Side-chain swaps in a minibinder against a DUF7907 domain-containing protein

The target is a DUF7907 domain-containing protein from Pleosporales.

Target sequence: MYIFYSLAAVAALAAASPQGIPSSIPPVSKAPNFRITAAFAQDSPLSEVAGGWNLTSYHITPCYDYAVFTNHTGRTFYANGTDEQFANHTSNLLSDGGTPPWPWGTVVAAANATDDEGRRPVYINCGQGTPGFQVADWPGTVYYGTGTFYVCNATLLYGPAIALYWRKKVDQTPEGCANVELQAWCLDDDTEHELQRNSTCYGTTPYPPRLR

Starting binder sequence: RKLIEAQEEIFEEMKEALEEGKSLEEALEEFGERGFREFMPPEEWTPELREAYMELFREDFEAFLRQ

Co-folded model of the target and the binder:
């Protein structure tokens, strides 16, 4: 009793506090439906404009849109897949769109389907999208494979936009572009979808609505 | 780029067909089906995808005409 009492518990807790959960990260929860926002680790002209902006679609042709960021309401996203697809990292990131309702899949352009500048755009297209989009259990970051998302100013068909791209980790982000982290934000939208899974997301609503 | 040009060619041909007297319903079915078969992957073809595509095709064609 004399030896046990002396030391360990008090000092260890105090030392751990500065390395715990960062105070600037909002509480996380789980939700079936979420928005996706742009977060930047480094200051740049792009982070000054698009920090906290929402991921949405930029229309091209029927069933084919670019993924871009907007300062308006973004698309509603959800995770889709069987338990096996989630376990094997082949699940999909879908979003709602249009009338009639139809799932829109998030697509990363294949390595052999780069744009005119050699970049791999992210699209939002009709259908299931590219298998392998996931939301991390902590801190609710959307990711695809082991690569990196980045944004660029792009001149698109109907005008300029802040467009989303993906690259392998070993590749370089183009000059004038900025690496971006995709953060999931919980929505209070309870629309049900097939094979939907709750995802970790930053809470604007820490608890689901209660039934009485 | 090639996708956008191919789609615009379909809309221009559809516009010409309407000017030559083809009904809107016939043109939507002909030209929308052509776009669906050209651009939607065959392994995803379902009646539901086709219906969604045709509605989006109509909306885009109407926007094309307003340009």
């Amino acid at each position: 009793m004399y030896i046990f009492y002396s030391l360990a518990a008090v000092a260890a807790l105090a030392a751990a506090s500065p390395q715990g959960i960062p105070s600037s990260i909002p509480p996380v929860s789980k939700a079936p439906n979420f928005r996706i926002t742009a977060a930047f680790a480094q200051d740049s002209p792009l982070s000054e404009v698009a920090g906290g902006w929402n991921l949405t679609s930029y229309h091209i042709t029927p069933c084919y849109d670019y993924a871009v960021f907007t300062n308006h309401t973004g698309r509603t996203f959800y995770a889709n897949g069987t338990d096996e697809q989630f376990a094997n990292h082949t699940s999909n990131l879908l979003s709602d769109g249009g009338t009639p309702p139809w799932p829109w899949g998030t697509v990363v352009a294949a390595a052999n389907a780069t744009d005119d500048e050699g970049r791999r755009p992210v699209y939002i297209n009709c259908g299931q999208g590219t298998p392998g989009f996931q939301v991390a259990d902590w801190p609710g970051t959307v990711y695809y494979g082991t690569g990196t998302f980045y944004v660029c100013n792009a001149t698109l068909l109907y005008g300029p936009a802040i467009a989303l791209y993906w690259r392998k980790k070993v590749d370089q982000t183009p000059e004038g572009c900025a690496n971006v982290e995709l953060q999931a934000w919980c929505l209070d939208d309870d629309t049900e979808h097939e094979l939907q899974r709750n995802s970790t997301c930053y809470g604007t609503t820490p608890y689901p609505p209660r039934l009485r | 780029r090639k996708l956008i040009e191919a789609q615009e060619e379909i809309f221009e041909e559809m516009k010409e067909a309407l000017e030559e007297g083809k009904s809107l319903e016939e043109a939507l079915e002909e030209f929308g089906e052509r776009g669906f078969r050209e651009f939607m992957p065959p392994e995803e073809w379902t009646p539901e995808l086709r219906e969604a595509y045709m509605e989006l095709f109509r909306e885009d064609f109407e926007a094309f005409l307003r340009q």

All structures and effects described here come from computation, not from experimental measurement.

Mutant 1 swaps Phe57 to Arg in binder helix 3. Its predicted affinity is severely compromised relative to the starting design, which serves as the template until a mutant improves on it. Phe57 rests against target Pro62, whereas the mutant cannot be placed reliably on the target. Aromatic rings pair well with proline, and a flexible, charged side chain is probably a poor substitute.

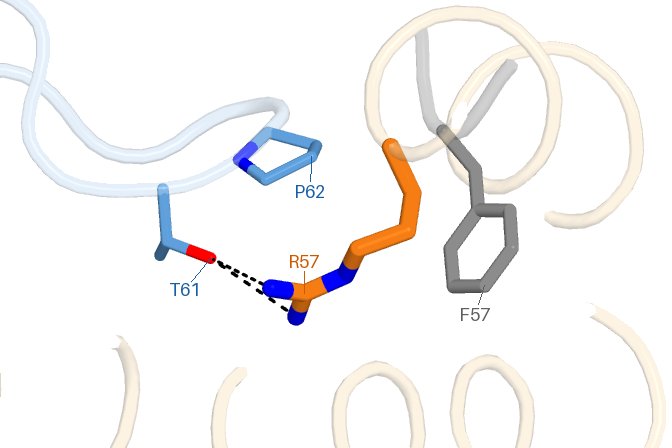
Binder Phe57 to Arg beside target Thr61 and Pro62, with the old side chain in gray, the new one in orange and target residues in blue. Dashes in these pictures mark polar contacts in a single prediction; the discussion ignores those that don't recur across predictions.

Mutant 2 combines Leu28 to Tyr, Glu44 to Phe, Tyr53 to Phe and Glu55 to Arg. The computed effect on binding is strongly negative. In the template, Tyr53 of helix 3 covers target Pro62 and Cys63, and binder Glu55 meets target Pro100. Binder loop residue Glu44 grazes target Cys126, Gly127 and Gln128, while Leu28 of helix 2 has no persistent partner on the target. No dependable bound arrangement emerges, and the loss cannot be assigned to any one swap.

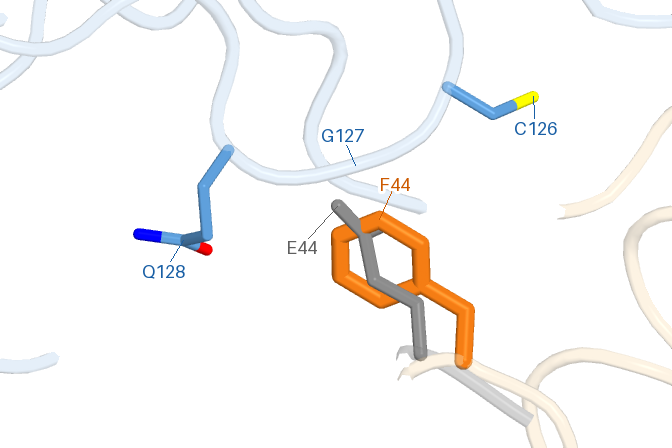
Binder Glu44 to Phe, overlaid on the template pose, near target Cys126, Gly127 and Gln128.

Mutant 3 carries Leu49 to Phe, Leu56 to Arg, Glu59 to Leu and Asp60 to His. These swaps within helix 3 are predicted to disfavor binding heavily. Beforehand, binder Leu49 leans on target Trp102, binder Leu56 sits among target Pro62, Cys63 and Trp104, and binder Glu59 skims target Thr99. Binder Asp60 hydrogen-bonds to target His59 and also touches target Pro62. The mutant's placement is uncertain, but crowding by arginine and loss of the aspartate's hydrogen bond are both plausible causes.

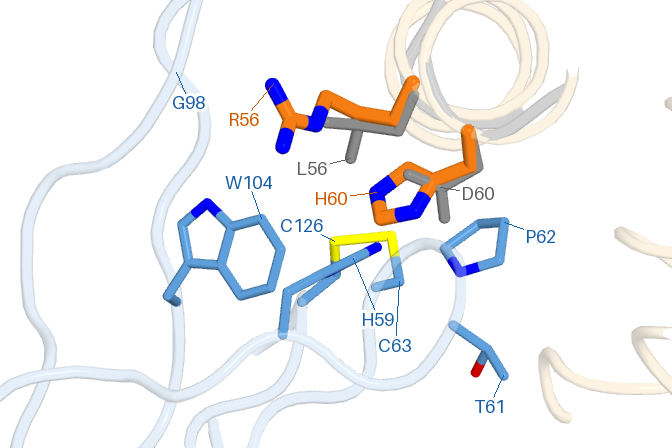
Binder Leu56 to Arg and Asp60 to His, overlaid on the template pose, with target His59, Pro62, Cys63 and Trp104.

Mutant 4 introduces Leu3 to Tyr in helix 1, with Ala52 to Ser, Tyr53 to Asn and Glu59 to Pro in helix 3. The model says this set greatly weakens the interface. Template residues Leu3 and Ala52 contact target Tyr64 and Trp102, respectively, but the mutant yields no trustworthy complex for comparison. Asparagine removes the ring that covers target Pro62 and Cys63, and proline may distort the helix, although neither swap is tested alone.

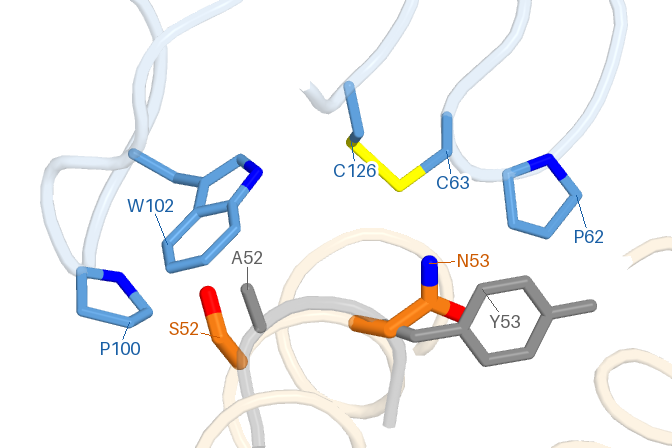
Binder Tyr53 to Asn and Ala52 to Ser, overlaid on the template pose, with target Pro62, Cys63, Pro100 and Trp102.

Mutant 5 pairs Ile4 to Val in helix 1 with Glu55 to Asp in helix 3. Predicted affinity is essentially unaltered, and neither swap is kept. Binder residue 4 shifts from target Ile60 to target Leu157, and the shorter binder Asp55 loses the contact with target Pro100. Binder Leu3 gains a contact with target Thr61, so gains and losses may roughly cancel.

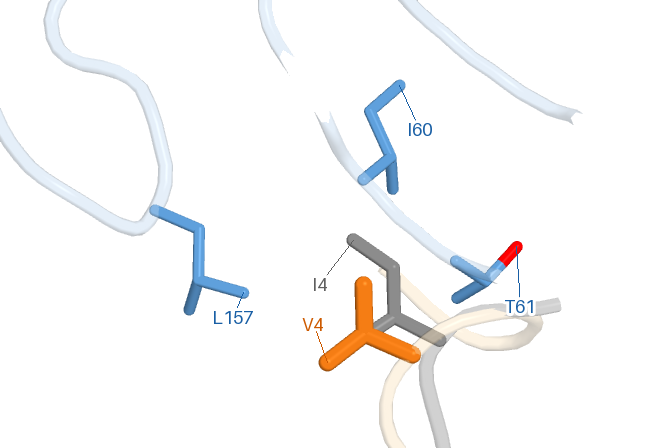
Binder Ile4 to Val with target Ile60, Thr61 and Leu157.

Mutant 6 swaps Glu59 to Arg in helix 3. The predicted effect on binding is positive. Where the glutamate only brushes target Thr99, the arginine forms a hydrogen bond to that residue's backbone. Arginine is longer and can donate to a backbone carbonyl, which likely explains the gain. This mutant becomes the template.

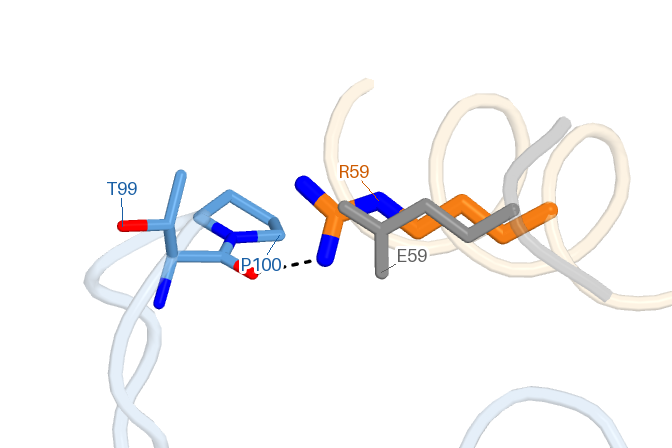
Binder Glu59 to Arg with target Thr99 and Pro100.

Mutant 7 combines Leu3 to Trp, Phe39 to Ile, Glu48 to Leu and Leu56 to Trp. Together, these swaps are predicted to disfavor binding sharply. In the template, the backbone of Phe39 in helix 2 hydrogen-bonds to target Tyr64, which binder Leu3 also touches. Binder Glu48 lies against target Trp102, and binder Leu56 fits among target Pro62, Cys63, Pro100 and Trp104. Tryptophan may be too bulky at either leucine site, but the mutant has no well-defined position from which to judge.

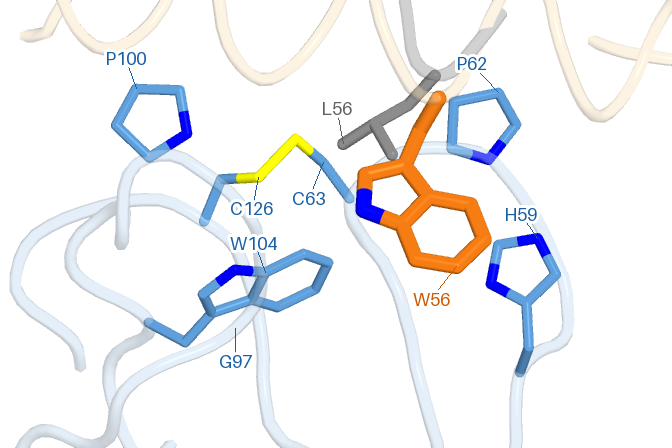
Binder Leu56 to Trp with target Pro62, Cys63, Pro100 and Trp104.

Mutant 8 carries Leu49 to Glu and Asp60 to Glu, both in helix 3. According to the model, the pair weakens the interface substantially, and no reliable complex is obtained. The first swap puts a charge where leucine meets the ring of target Trp102. The second keeps its charge but lengthens the side chain, possibly misaligning the hydrogen bond to target His59. Either or both could be responsible.

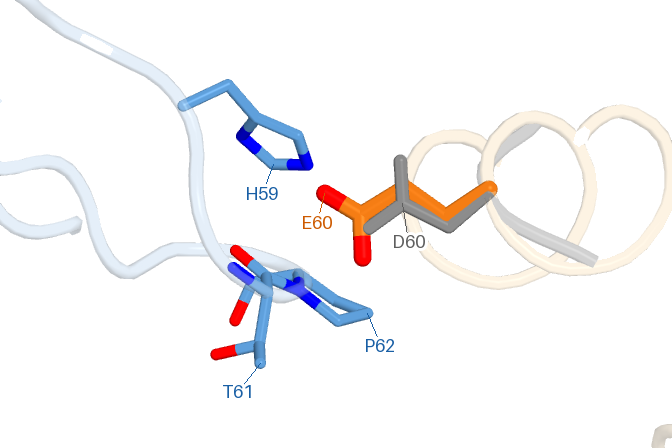
Binder Asp60 to Glu, overlaid on the template pose, with target His59, Thr61 and Pro62.

Mutant 9 swaps Glu44 to Asp in the loop before helix 3. Predicted affinity is severely compromised. In the current template, Glu44 hydrogen-bonds to the backbone of target Gln128, whereas aspartate makes only glancing contact with target Cys126 through Gln128. Binder Leu49 also moves from target Trp102 to target Gly127, and binder Leu56 picks up the tryptophan. In this template, the shorter side chain apparently cannot hold the target loop.

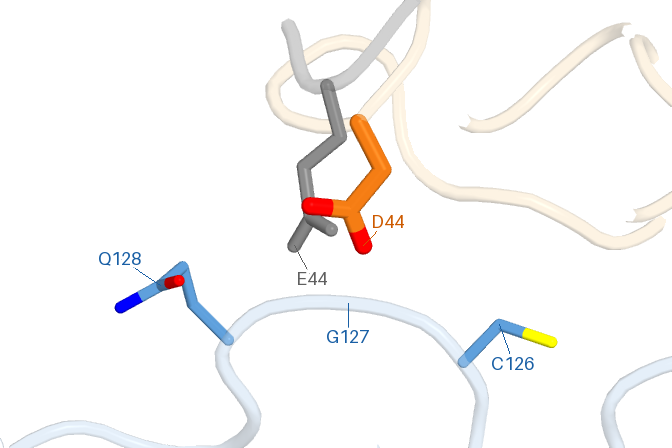
Binder Glu44 to Asp with target Cys126, Gly127 and Gln128.

Mutant 10 swaps Leu3 to Ile in helix 1. The computed effect on binding is negative. Both side chains rest on target Tyr64, so the contacts do not explain the difference.

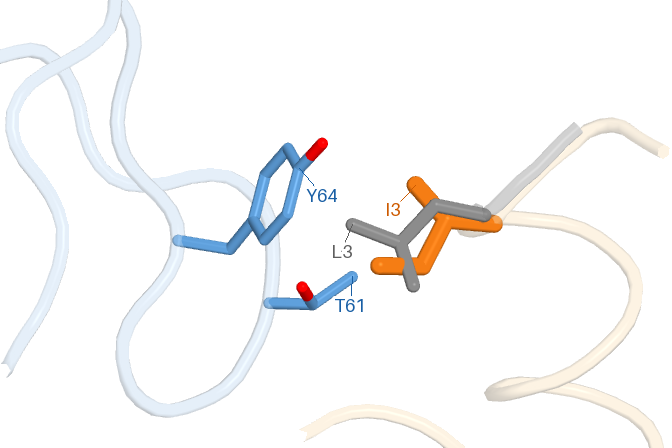
Binder Leu3 to Ile with target Thr61 and Tyr64.

Mutant 11 swaps Phe39 to Met. This change within helix 2 is predicted to disfavor binding strongly. The hydrogen bond to target Tyr64 disappears, methionine finds no lasting partner, and neighboring binder Met40 loses target Cys63. Because the lost bond comes from the binder backbone, the phenyl ring probably acts indirectly, by holding this segment in position.

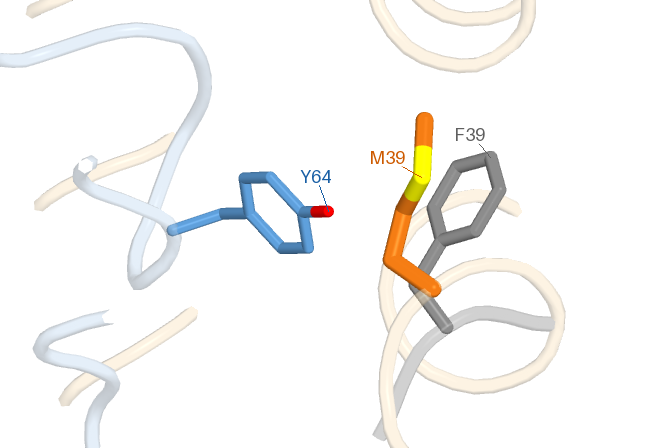
Binder Phe39 to Met with target Tyr64.

Mutant 12 swaps Ala52 to Gly in helix 3. The model says this weakens the interface. The alanine sits against target Trp102, while glycine scarcely reaches that residue or target Pro100. Binder Glu48 also loses the tryptophan, although binder Leu49 gains target Cys126. Removing the methyl group likely costs both packing and helix stability.

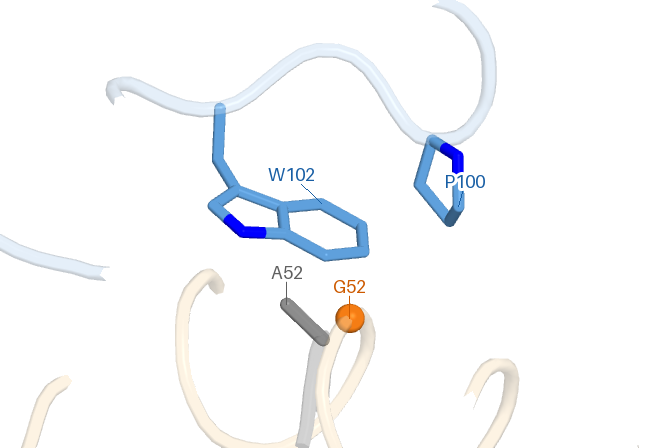
Binder Ala52 to Gly with target Pro100 and Trp102.

Mutant 13 introduces Ser23 to Pro in a loop, with Glu48 to Leu, Glu55 to Gln and Leu56 to Glu in helix 3. Predicted affinity is improved, and this mutant becomes the template. Binder Glu56 retains the leucine's contacts with target Pro62 and Trp104, trades target Pro100 for Trp102, and hydrogen-bonds to the backbone of target Cys63. Binder residue 55 likewise moves from target Pro100 to Trp102. Binder residue 48 leaves that tryptophan and just grazes target Pro103, while binder residue 23 makes no consistent contact in either form.

Elsewhere, binder Met40 moves from target Cys63 to Cys126, and binder Glu44 gains target Gly127. Binder Leu49 releases target Trp102, and binder Arg59 gives up its bond to target Thr99. Glutamate may suit position 56 because its methylene groups can pack while its carboxylate accepts a hydrogen bond, but the gain belongs to the set as a whole.

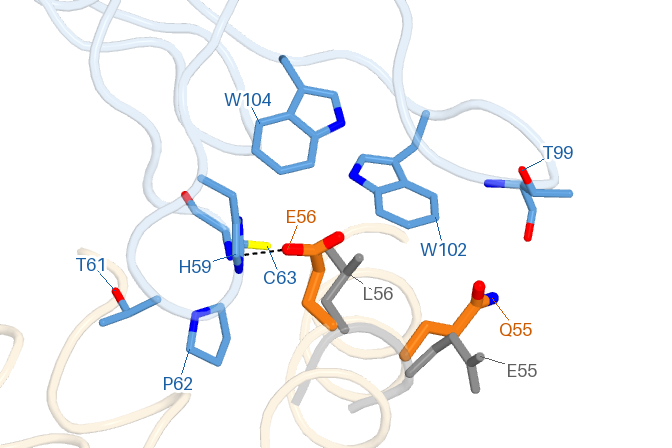
Binder Leu56 to Glu and Glu55 to Gln with target Pro62, Cys63, Trp102 and Trp104.

Mutant 14 swaps Glu43 to Lys in the loop before helix 3. The predicted effect on binding is neutral, and the swap is not retained. Neither side chain engages the target steadily, which probably explains why the charge reversal is tolerated.

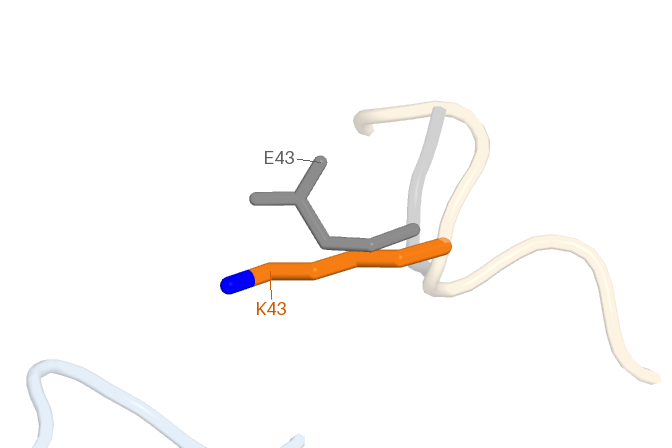
Binder Glu43 to Lys, with no target residue near enough to be drawn.

Mutant 15 pairs Gln7 to Thr in helix 1 with Arg59 to Glu in helix 3. These swaps within the binding region are predicted to disfavor binding. Threonine preserves the glutamine's contacts with target Thr61 and Pro62. Binder Arg59 hydrogen-bonds to target His59 in this template, and glutamate makes no stable contact in its place. Binder Glu56 also loses its bond to target Cys63, and binder Glu44 loses target Gly127. Meanwhile, binder Met40 returns from target Cys126 to Cys63, and binder Ile4 and Glu51 gain target Thr61 and Trp102, respectively. The result agrees with the preference for arginine in mutant 6, although threonine may contribute.

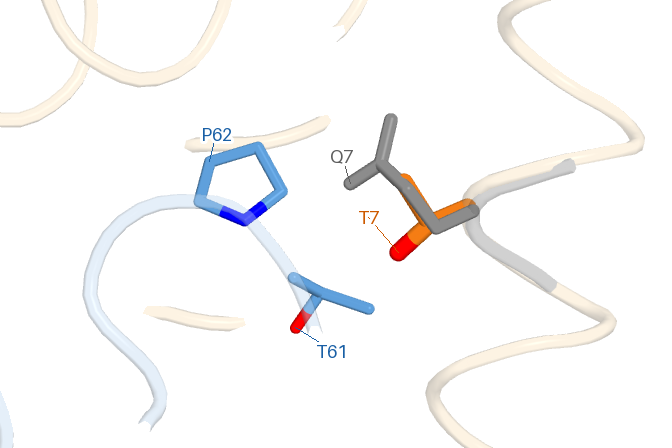
Binder Gln7 to Thr with target Thr61 and Pro62.

Mutant 16 applies Glu44 to Asp to the current template. The model says the swap leaves the interface about as strong as before, and the template is unchanged. The contact with target Gly127 and the bond to the backbone of target Gln128 give way to a light touch on that loop. A similar local loss accompanies a large penalty in mutant 9, so the cost seems to depend on the surrounding sequence.

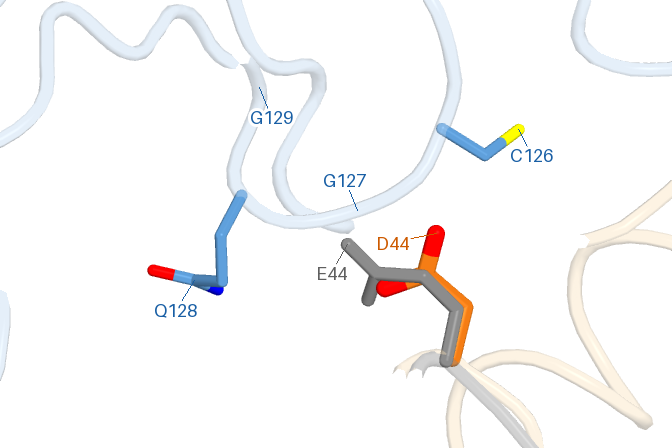
Binder Glu44 to Asp with target Cys126, Gly127, Gln128 and Gly129.

Mutant 17 combines Leu3 to Ile with Glu44 to Asp. Predicted affinity is improved, and both swaps are kept. Binder Ile3 lies on target Tyr64 as leucine does, and binder Asp44 here retains the glutamate's contact with target Gly127 and its bond to the backbone of target Gln128. Aspartate can therefore reach the loop in some settings, but these unchanged contacts do not explain the gain. Since Asp44 alone is neutral in this template, Ile3 appears to contribute, by itself or jointly, despite its penalty in an earlier template.

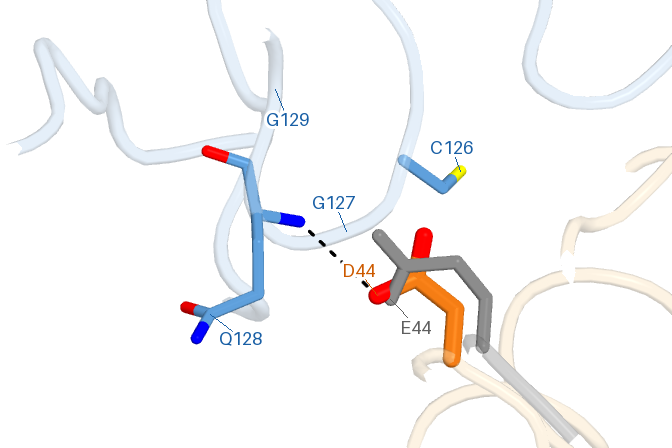
Binder Glu44 to Asp beside the target loop from Cys126 to Gly129.

Mutant 17 is the best design overall, with a confidently modelled interface and far better predicted binding than the start. It carries Leu3 to Ile, Ser23 to Pro, Glu44 to Asp, Glu48 to Leu, Glu55 to Gln, Leu56 to Glu and Glu59 to Arg.

Final binder sequence: RKIIEAQEEIFEEMKEALEEGKPLEEALEEFGERGFREFMPPEDWTPLLREAYMQEFRRDFEAFLRQ

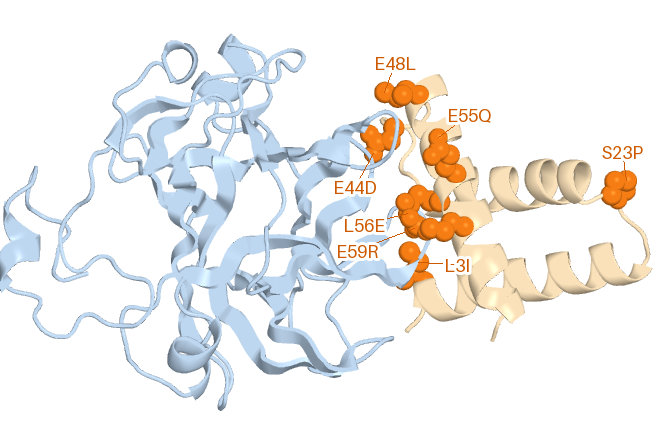
The final complex, with the target in pale blue, the binder in pale orange and side chains that differ from the start as orange spheres.

Overall, the predictions favor a binder that covers target Pro62, Cys63, Trp102 and Trp104 and adds hydrogen bonds to nearby loop backbone. Helix 3 carries most of this interface. It presents aromatic Tyr53 and Phe57 to target Pro62, compact Ala52 and neutral Gln55 to target Trp102, and Arg59 and Asp60 as hydrogen-bond partners for target His59. Binder Glu56 both packs and bonds to the backbone of target Cys63, although it lies near the like charge of target Asp65. In helix 1, aliphatic Ile3 and Ile4 meet target Tyr64 and Ile60, and binder Gln7 lies over target Thr61 and Pro62. In the binder loop, Met40 covers target Cys63 and Cys126, and an acidic residue at position 44 reaches the backbone of target Gln128.

The predictions argue against arginine at binder position 57, glycine at 52 and methionine at 39. Arginine or tryptophan at 56 and replacements of binder Leu49, Tyr53 or Asp60 also look unfavorable, though only on the evidence of combined swaps. Conservative swaps at binder positions 3 and 44 fare differently in different backgrounds and are best reassessed whenever the template changes.